Researcher: How does a nanobody get a grip on a surface that mixes acidic side chains, small nonpolar patches and exposed backbone? That is the problem at this site on a DUF7661 domain-containing protein from Oxalobacteraceae.

The target sequence is: MNTLRFKVFGRLVAISGKPGAWQAFYPGSDGTRRPAGFVIPADITEDGLAEYLADLFHEDATPRRNTVELLVSGGRTS

The starting nanobody is: QVQLVESGGALVQPGGSLRLSCAASGFTFIEIADRWYRQAPGKEREWVAGIWISNGYTSYEDSVKGRFTISRDDARNTVYLQMNSLKPEDTAVYYCAKLALVSPGLLKNYWGQGTQVTVSS

Predicted structure:
Amino acid sequence: MNTLRFKVFGRLVAISGKPGAWQAFYPGSDGTRRPAGFVIPADITEDGLAEYLADLFHEDATPRRNTVELLVSGGRTS
Amino acid sequence: QVQLVESGGALVQPGGSLRLSCAASGFTFIEIADRWYRQAPGKEREWVAGIWISNGYTSYEDSVKGRFTISRDDARNTVYLQMNSLKPEDTAVYYCAKLALVSPGLLKNYWGQGTQVTVSS
Repeated sequence: MNTLRFKVFGRLVAISGKPGAWQAFYPGSDGTRRPAGFVIPADITEDGLAEYLADLFHEDATPRRNTVELLVSGGRTS
Repeated sequence: QVQLVESGGALVQPGGSLRLSCAASGFTFIEIADRWYRQAPGKEREWVAGIWISNGYTSYEDSVKGRFTISRDDARNTVYLQMNSLKPEDTAVYYCAKLALVSPGLLKNYWGQGTQVTVSS
């Protein structure tokens, strides 16, 4: 199970799955995760997720929170 | 050096029109979108309109739909905001922003210094 983590204008968003079956979550500080409640279009590829999130959350952009960044996941593969 | 310079802000009467410009220079990154934001005194900056550079698709905040039009001159790397039927509620500093792909997995907004629009009742 591969989960991509983004910092989207300061908000953490976790996305799991693959094109056609993306699911988005907000990680909680208590170790839980909550469904984000937005739908990612089926034709968005993995490489297109950052741009999609930047568009979806464009209202959150400020001079201090000005990036959308794919975070490096801890290695679970060997 | 990356630079965005807004111009065209002015004092206008309600019902009037203005055209804002934002000239971009110094970008070596892939440029994704241009957007206009505005900030009224004591409020947080809010998104107003956007245009995708690759395909020209536009989008607008509901309160400005039908009154504002965003457009680009690709040759001059300049984005415009035509503002018609202006209301006192449109009074704000207007900022242009450019979303660029800085490296794989990293997008960054670049911001201009802003231009003041005042709609006097």

Modeller: Charged and polar groups give up water on binding and need partners in return, while nonpolar patches need a matching shape. All the structures and binding effects we discuss are computed, not measured. Numbering runs sequentially along each chain rather than following an antibody scheme.

Researcher: The starting design is the current lead. Does a variant with Gly105Asp and Leu107Arg, both in CDR3, bind less well?

Modeller: Yes, it is predicted to bind far less well. In the lead, these positions form backbone hydrogen bonds with target Leu70 and Val68, and Leu107 rests against target Ala50, Glu51 and Val68. The variant has no reliably modelled arrangement. Charge may be unwelcome here, but neither substitution can be blamed alone.

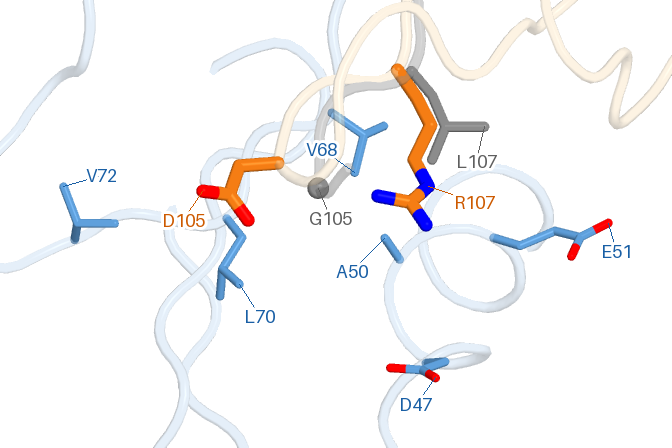
Gly105Asp and Leu107Arg near target Ala50, Glu51, Val68 and Leu70, with old side chains gray, new ones orange and target residues blue. In every panel, a dashed line is a polar contact in that particular model; the description keeps to bonds found in a majority of the models.

Researcher: With Gly105Leu alone, how does the binder compare with the current lead?

Modeller: Predicted binding is worse. Leucine keeps the backbone bond to target Leu70 and adds packing against it, so the contacts don't explain the loss. Perhaps the loop needs glycine's conformational freedom.

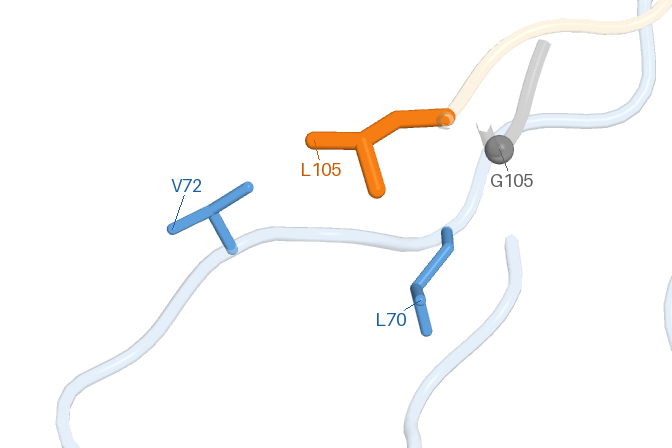
Gly105Leu beside target Leu70 and Val72.

Researcher: Does Ile32Lys, in CDR1, cost us anything?

Modeller: No, predicted binding holds. Lysine keeps isoleucine's packing against target Glu51 and adds a salt bridge to it. Elsewhere, binder Trp52 gains a hydrogen bond to target Asp55, while binder Lys108 loses touch with target Asn66. The new charge pair may only repay the cost of shedding water. The lead stays.

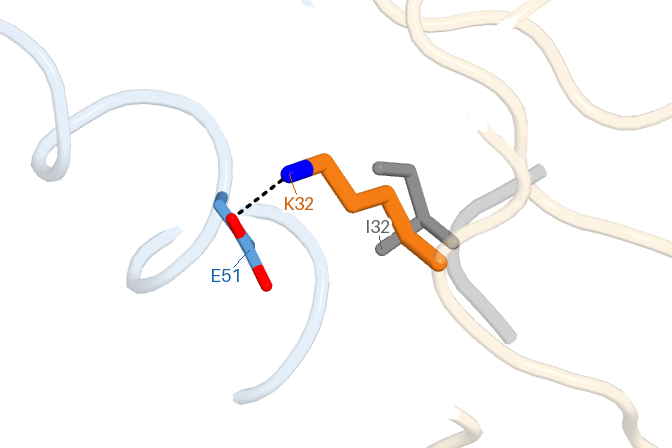
Ile32Lys beside target Glu51.

Researcher: Would Arg35Thr in CDR1, together with Asn109Ser in CDR3, hurt the binder's grip?

Modeller: Yes, it is expected to weaken greatly. In the lead, Arg35 forms a salt bridge with target Asp55 and lies against His58, while binder Asn109 packs and pairs backbones with target Asn66. The variant cannot be placed with confidence. Shorter side chains may leave gaps, though this round cannot separate their effects.

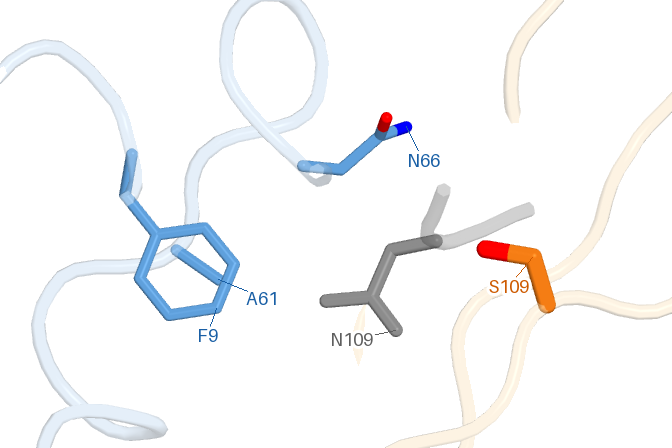
Asn109Ser near target Phe9, Ala61 and Asn66.

Researcher: Evaluate Ile30Ser in CDR1 with Asn109Thr: better binder, worse binder, or equivalent?

Modeller: Equivalent in the predictions, so neither is kept. Position 30 makes no lasting target contact either way. Thr109 retains asparagine's contacts and adds a hydrogen bond to the backbone of target Asn66. Binder Arg35 trades its salt bridge with target Asp55 for a hydrogen bond to the Ala54 backbone.

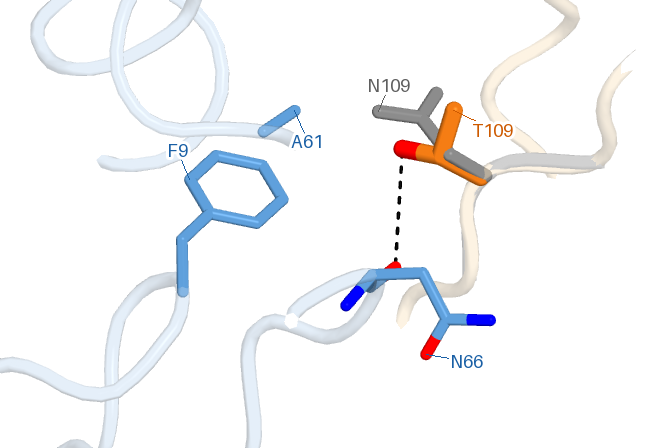
Asn109Thr near target Phe9, Ala61 and Asn66.

Researcher: Does the Leu107Ile variant bind less well than the current lead?

Modeller: Yes, less well, as modelled. Isoleucine still touches target Ala50 and Glu51 and keeps the backbone bond to Val68, but no longer packs against that valine. Branching closer to the backbone may fit this spot poorly.

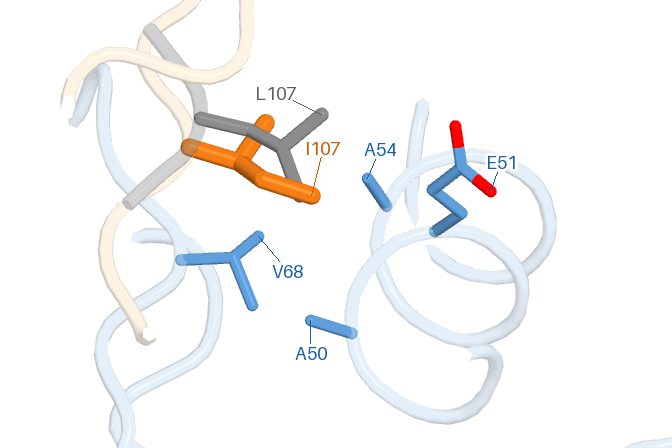
Leu107Ile among target Ala50, Glu51, Ala54 and Val68.

Researcher: Following Ile32Leu and the CDR2 substitution Trp52Arg, how does binding compare?

Modeller: It is predicted to be better, and this becomes the current lead. Leu32 meets target Glu51 as isoleucine does. Where tryptophan only rests against target Asp55, Arg52 forms a salt bridge. Matching that negative charge is a plausible source of the gain, but neither substitution is tested alone.

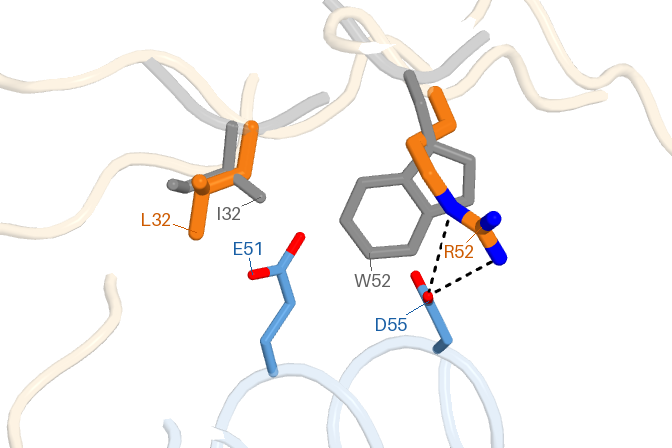
Ile32Leu and Trp52Arg with target Glu51 and Asp55.

Researcher: Does Leu107Met cost this new lead anything?

Modeller: Yes, predicted binding drops. Methionine keeps the contacts with target Ala50 and Glu51 and the backbone bond to Val68. It even packs against Val68, which leucine doesn't in this comparison, so touching that valine is not enough. A more flexible side chain may cost more to hold still.

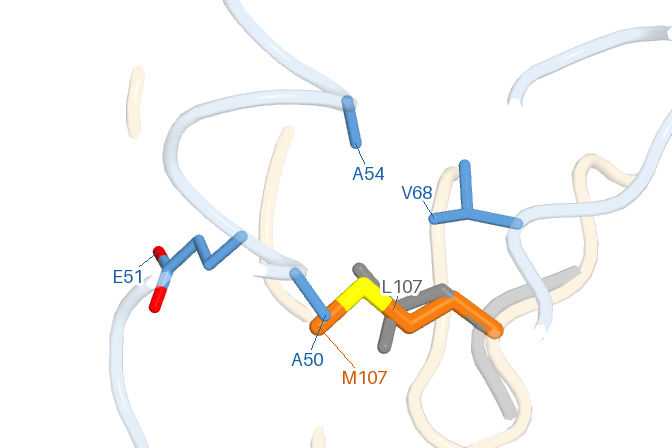
Leu107Met among target Ala50, Glu51, Ala54 and Val68.

Researcher: Would Tyr57Arg, in CDR2, hurt the grip?

Modeller: No, binding is expected to hold steady. Neither residue engages the target consistently, so the added charge seems to find no partner. The lead keeps tyrosine.

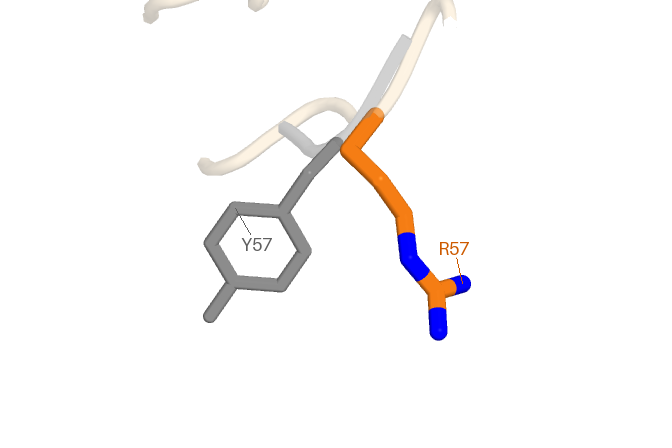
Tyr57Arg, with no target residue close enough to draw.

Researcher: Is Leu32Asn with Arg35Asn a better binder, a worse one, or equivalent?

Modeller: Far worse, by prediction. Asn32 only grazes target Glu51, where leucine packs, and Asn35 loses arginine's hold on target Asp55 and His58. Binder Asn109 gains a hydrogen bond from its backbone to target Asn66, without rescuing the design. The short polar side chains probably cover the target's helix poorly, though their shares of the loss are unknown.

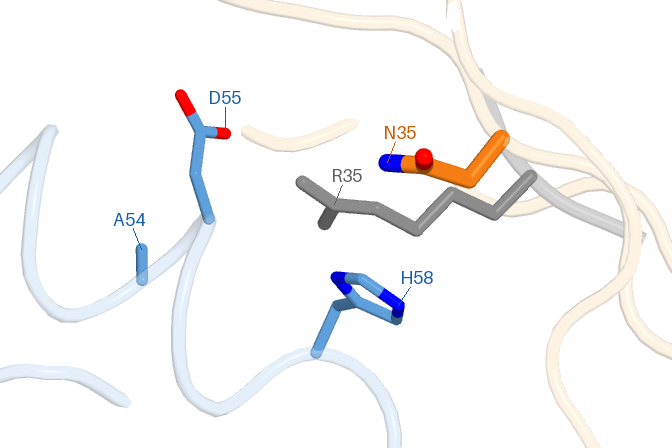
Arg35Asn near target Ala54, Asp55 and His58.

Researcher: Does Arg35His alone bind less well than the current lead?

Modeller: No, it is predicted to bind about as well. Histidine gives up the salt bridge with target Asp55 but stays against His58. That suggests packing matters more than charge pairing at this position. The lead retains arginine.

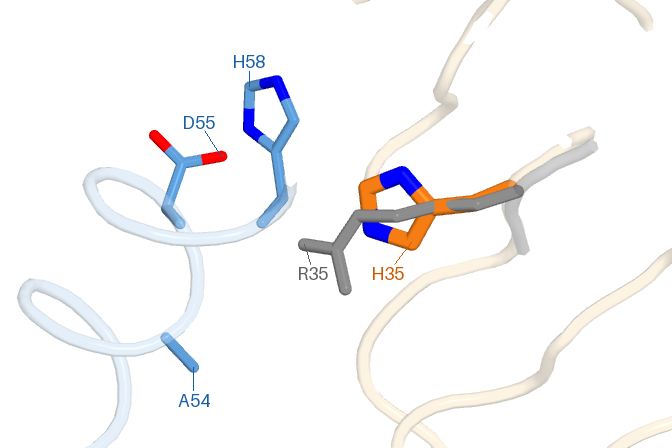
Arg35His near target Ala54, Asp55 and His58.

Researcher: After Leu106Ile, in CDR3, how does the binder compare?

Modeller: Its computed binding is worse. Leucine spans Thr67 and Glu69 on the target's strand, whereas isoleucine reaches only Glu69. Both are hydrophobic and equal in size, so shape is the likely difference.

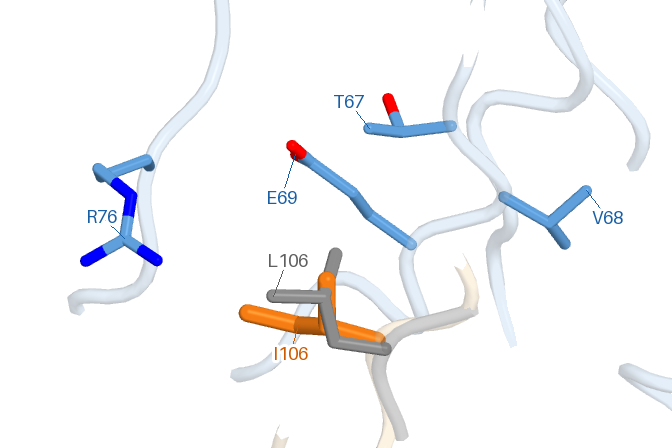
Leu106Ile beside target Thr67, Val68 and Glu69.

Researcher: Does Asn109Leu cost us any binding?

Modeller: No, it brings a predicted gain and joins the current lead. Leucine keeps both the backbone bond and the packing with target Asn66. Binder Arg35 switches from target Asp55 to the Ala54 backbone, but it also does so without benefit in the Asn109Thr round. The contacts therefore leave the gain unexplained. Leucine may suit the nonpolar neighbourhood of target Phe9 and Ala61.

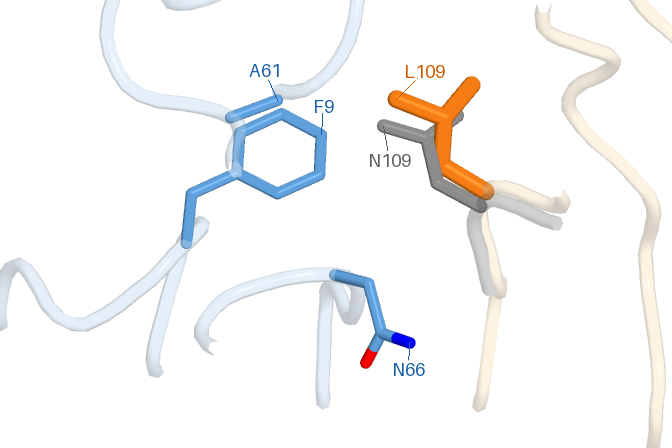
Asn109Leu near target Phe9, Ala61 and Asn66.

Researcher: Would Gly105Glu with Leu106Gly loosen the grip?

Modeller: Yes, modelled binding weakens. Glu105 keeps the backbone bond to target Leu70 and adds packing there. Gly106 loses leucine's contacts with target Thr67 and Glu69 and merely brushes Val68. Either could be responsible, since earlier rounds show that each position is sensitive on its own.

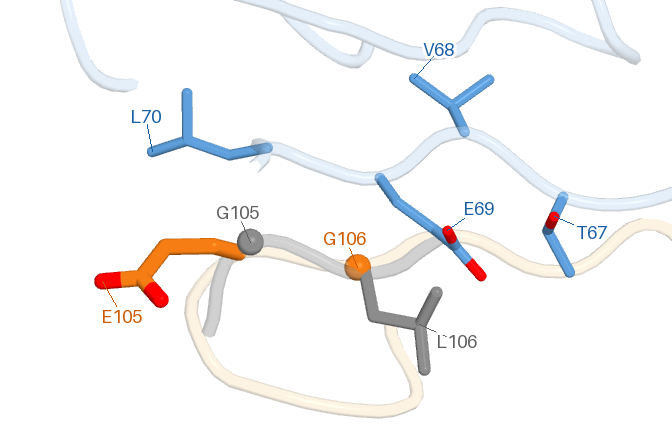
Gly105Glu and Leu106Gly along target Thr67, Val68, Glu69 and Leu70.

Researcher: Evaluate Val102Leu, in CDR3: better, worse, or equivalent?

Modeller: Predicted to be equivalent. Neither side chain settles against the target, so the extra bulk apparently adds nothing. Valine stays.

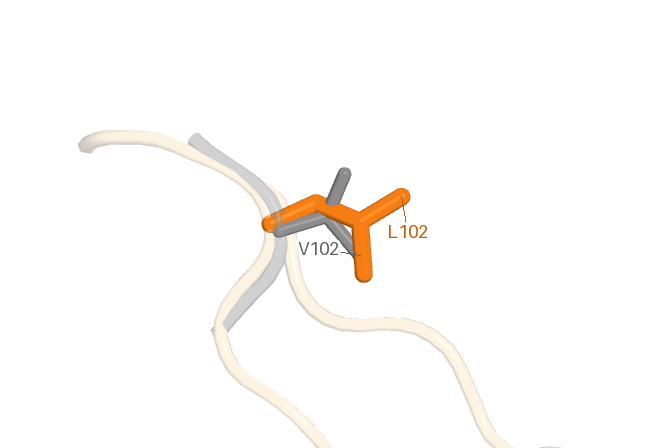
Val102Leu, with no target residue near enough to show.

Researcher: Does Leu107Asn with neighbouring Lys108Gln bind less well than the current lead?

Modeller: Yes, far less well in the predictions. Asn107 keeps the backbone bond to target Val68 but loses the packing against Ala50, Glu51 and Val68. Gln108 keeps lysine's contact with target Thr67 but not Asn66. Binder Leu32 and Arg35 also part from target Glu51 and His58, respectively, though binder Leu99 now reaches Glu51. Losing leucine's nonpolar fit would agree with the other rounds at 107, but Lys108Gln may contribute.

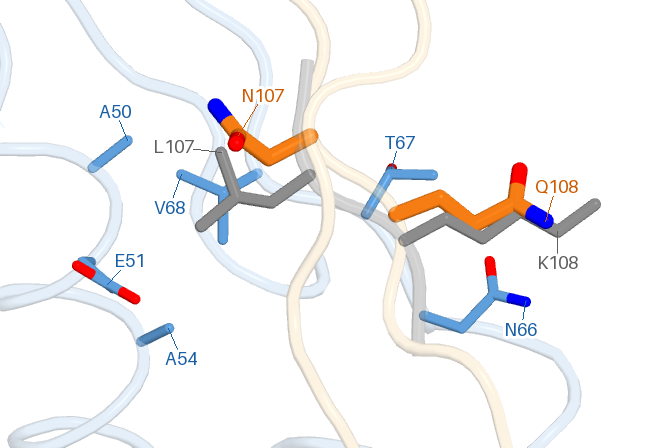
Leu107Asn and Lys108Gln near target Ala50, Glu51, Asn66, Thr67 and Val68.

Researcher: Which design is best overall?

Modeller: The one carrying Ile32Leu, Trp52Arg and Asn109Leu. It is predicted to bind far better than the start, with a confidently modelled interface.

Its sequence is: QVQLVESGGALVQPGGSLRLSCAASGFTFIELADRWYRQAPGKEREWVAGIRISNGYTSYEDSVKGRFTISRDDARNTVYLQMNSLKPEDTAVYYCAKLALVSPGLLKLYWGQGTQVTVSS

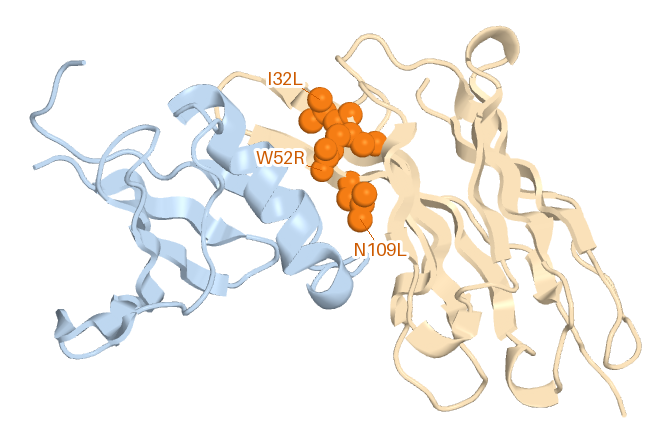
The whole final complex, with the target pale blue, the binder pale orange and the side chains changed from the start as orange spheres.

Researcher: What does this target want from a binder?

Modeller: The predictions favor a CDR3 whose backbone at 105, 107 and 109 pairs with target Leu70, Val68 and Asn66. They prefer glycine at 105 and leucine at 106, 107 and 109, with binder Lys108 lying along target Asn66 and Thr67.

Against the helix, they favor a side chain at 32 that packs against target Glu51, and one at 35, arginine or histidine, that reaches target His58. Arginine at 52 suits target Asp55, though its benefit appears only alongside Leu32. Binder Leu99 covers target Ala54, and framework Tyr37, Arg45, Trp47 and Trp111 meet the target between His58 and Pro63, but alternatives there are untested.

The predictions argue against replacing Gly105, reshaping the leucines at 106 and 107 even conservatively, or putting short polar residues at 32 and 35 together. Substitutions away from the interface bring no predicted gain, and an extra salt bridge or hydrogen bond does not guarantee one.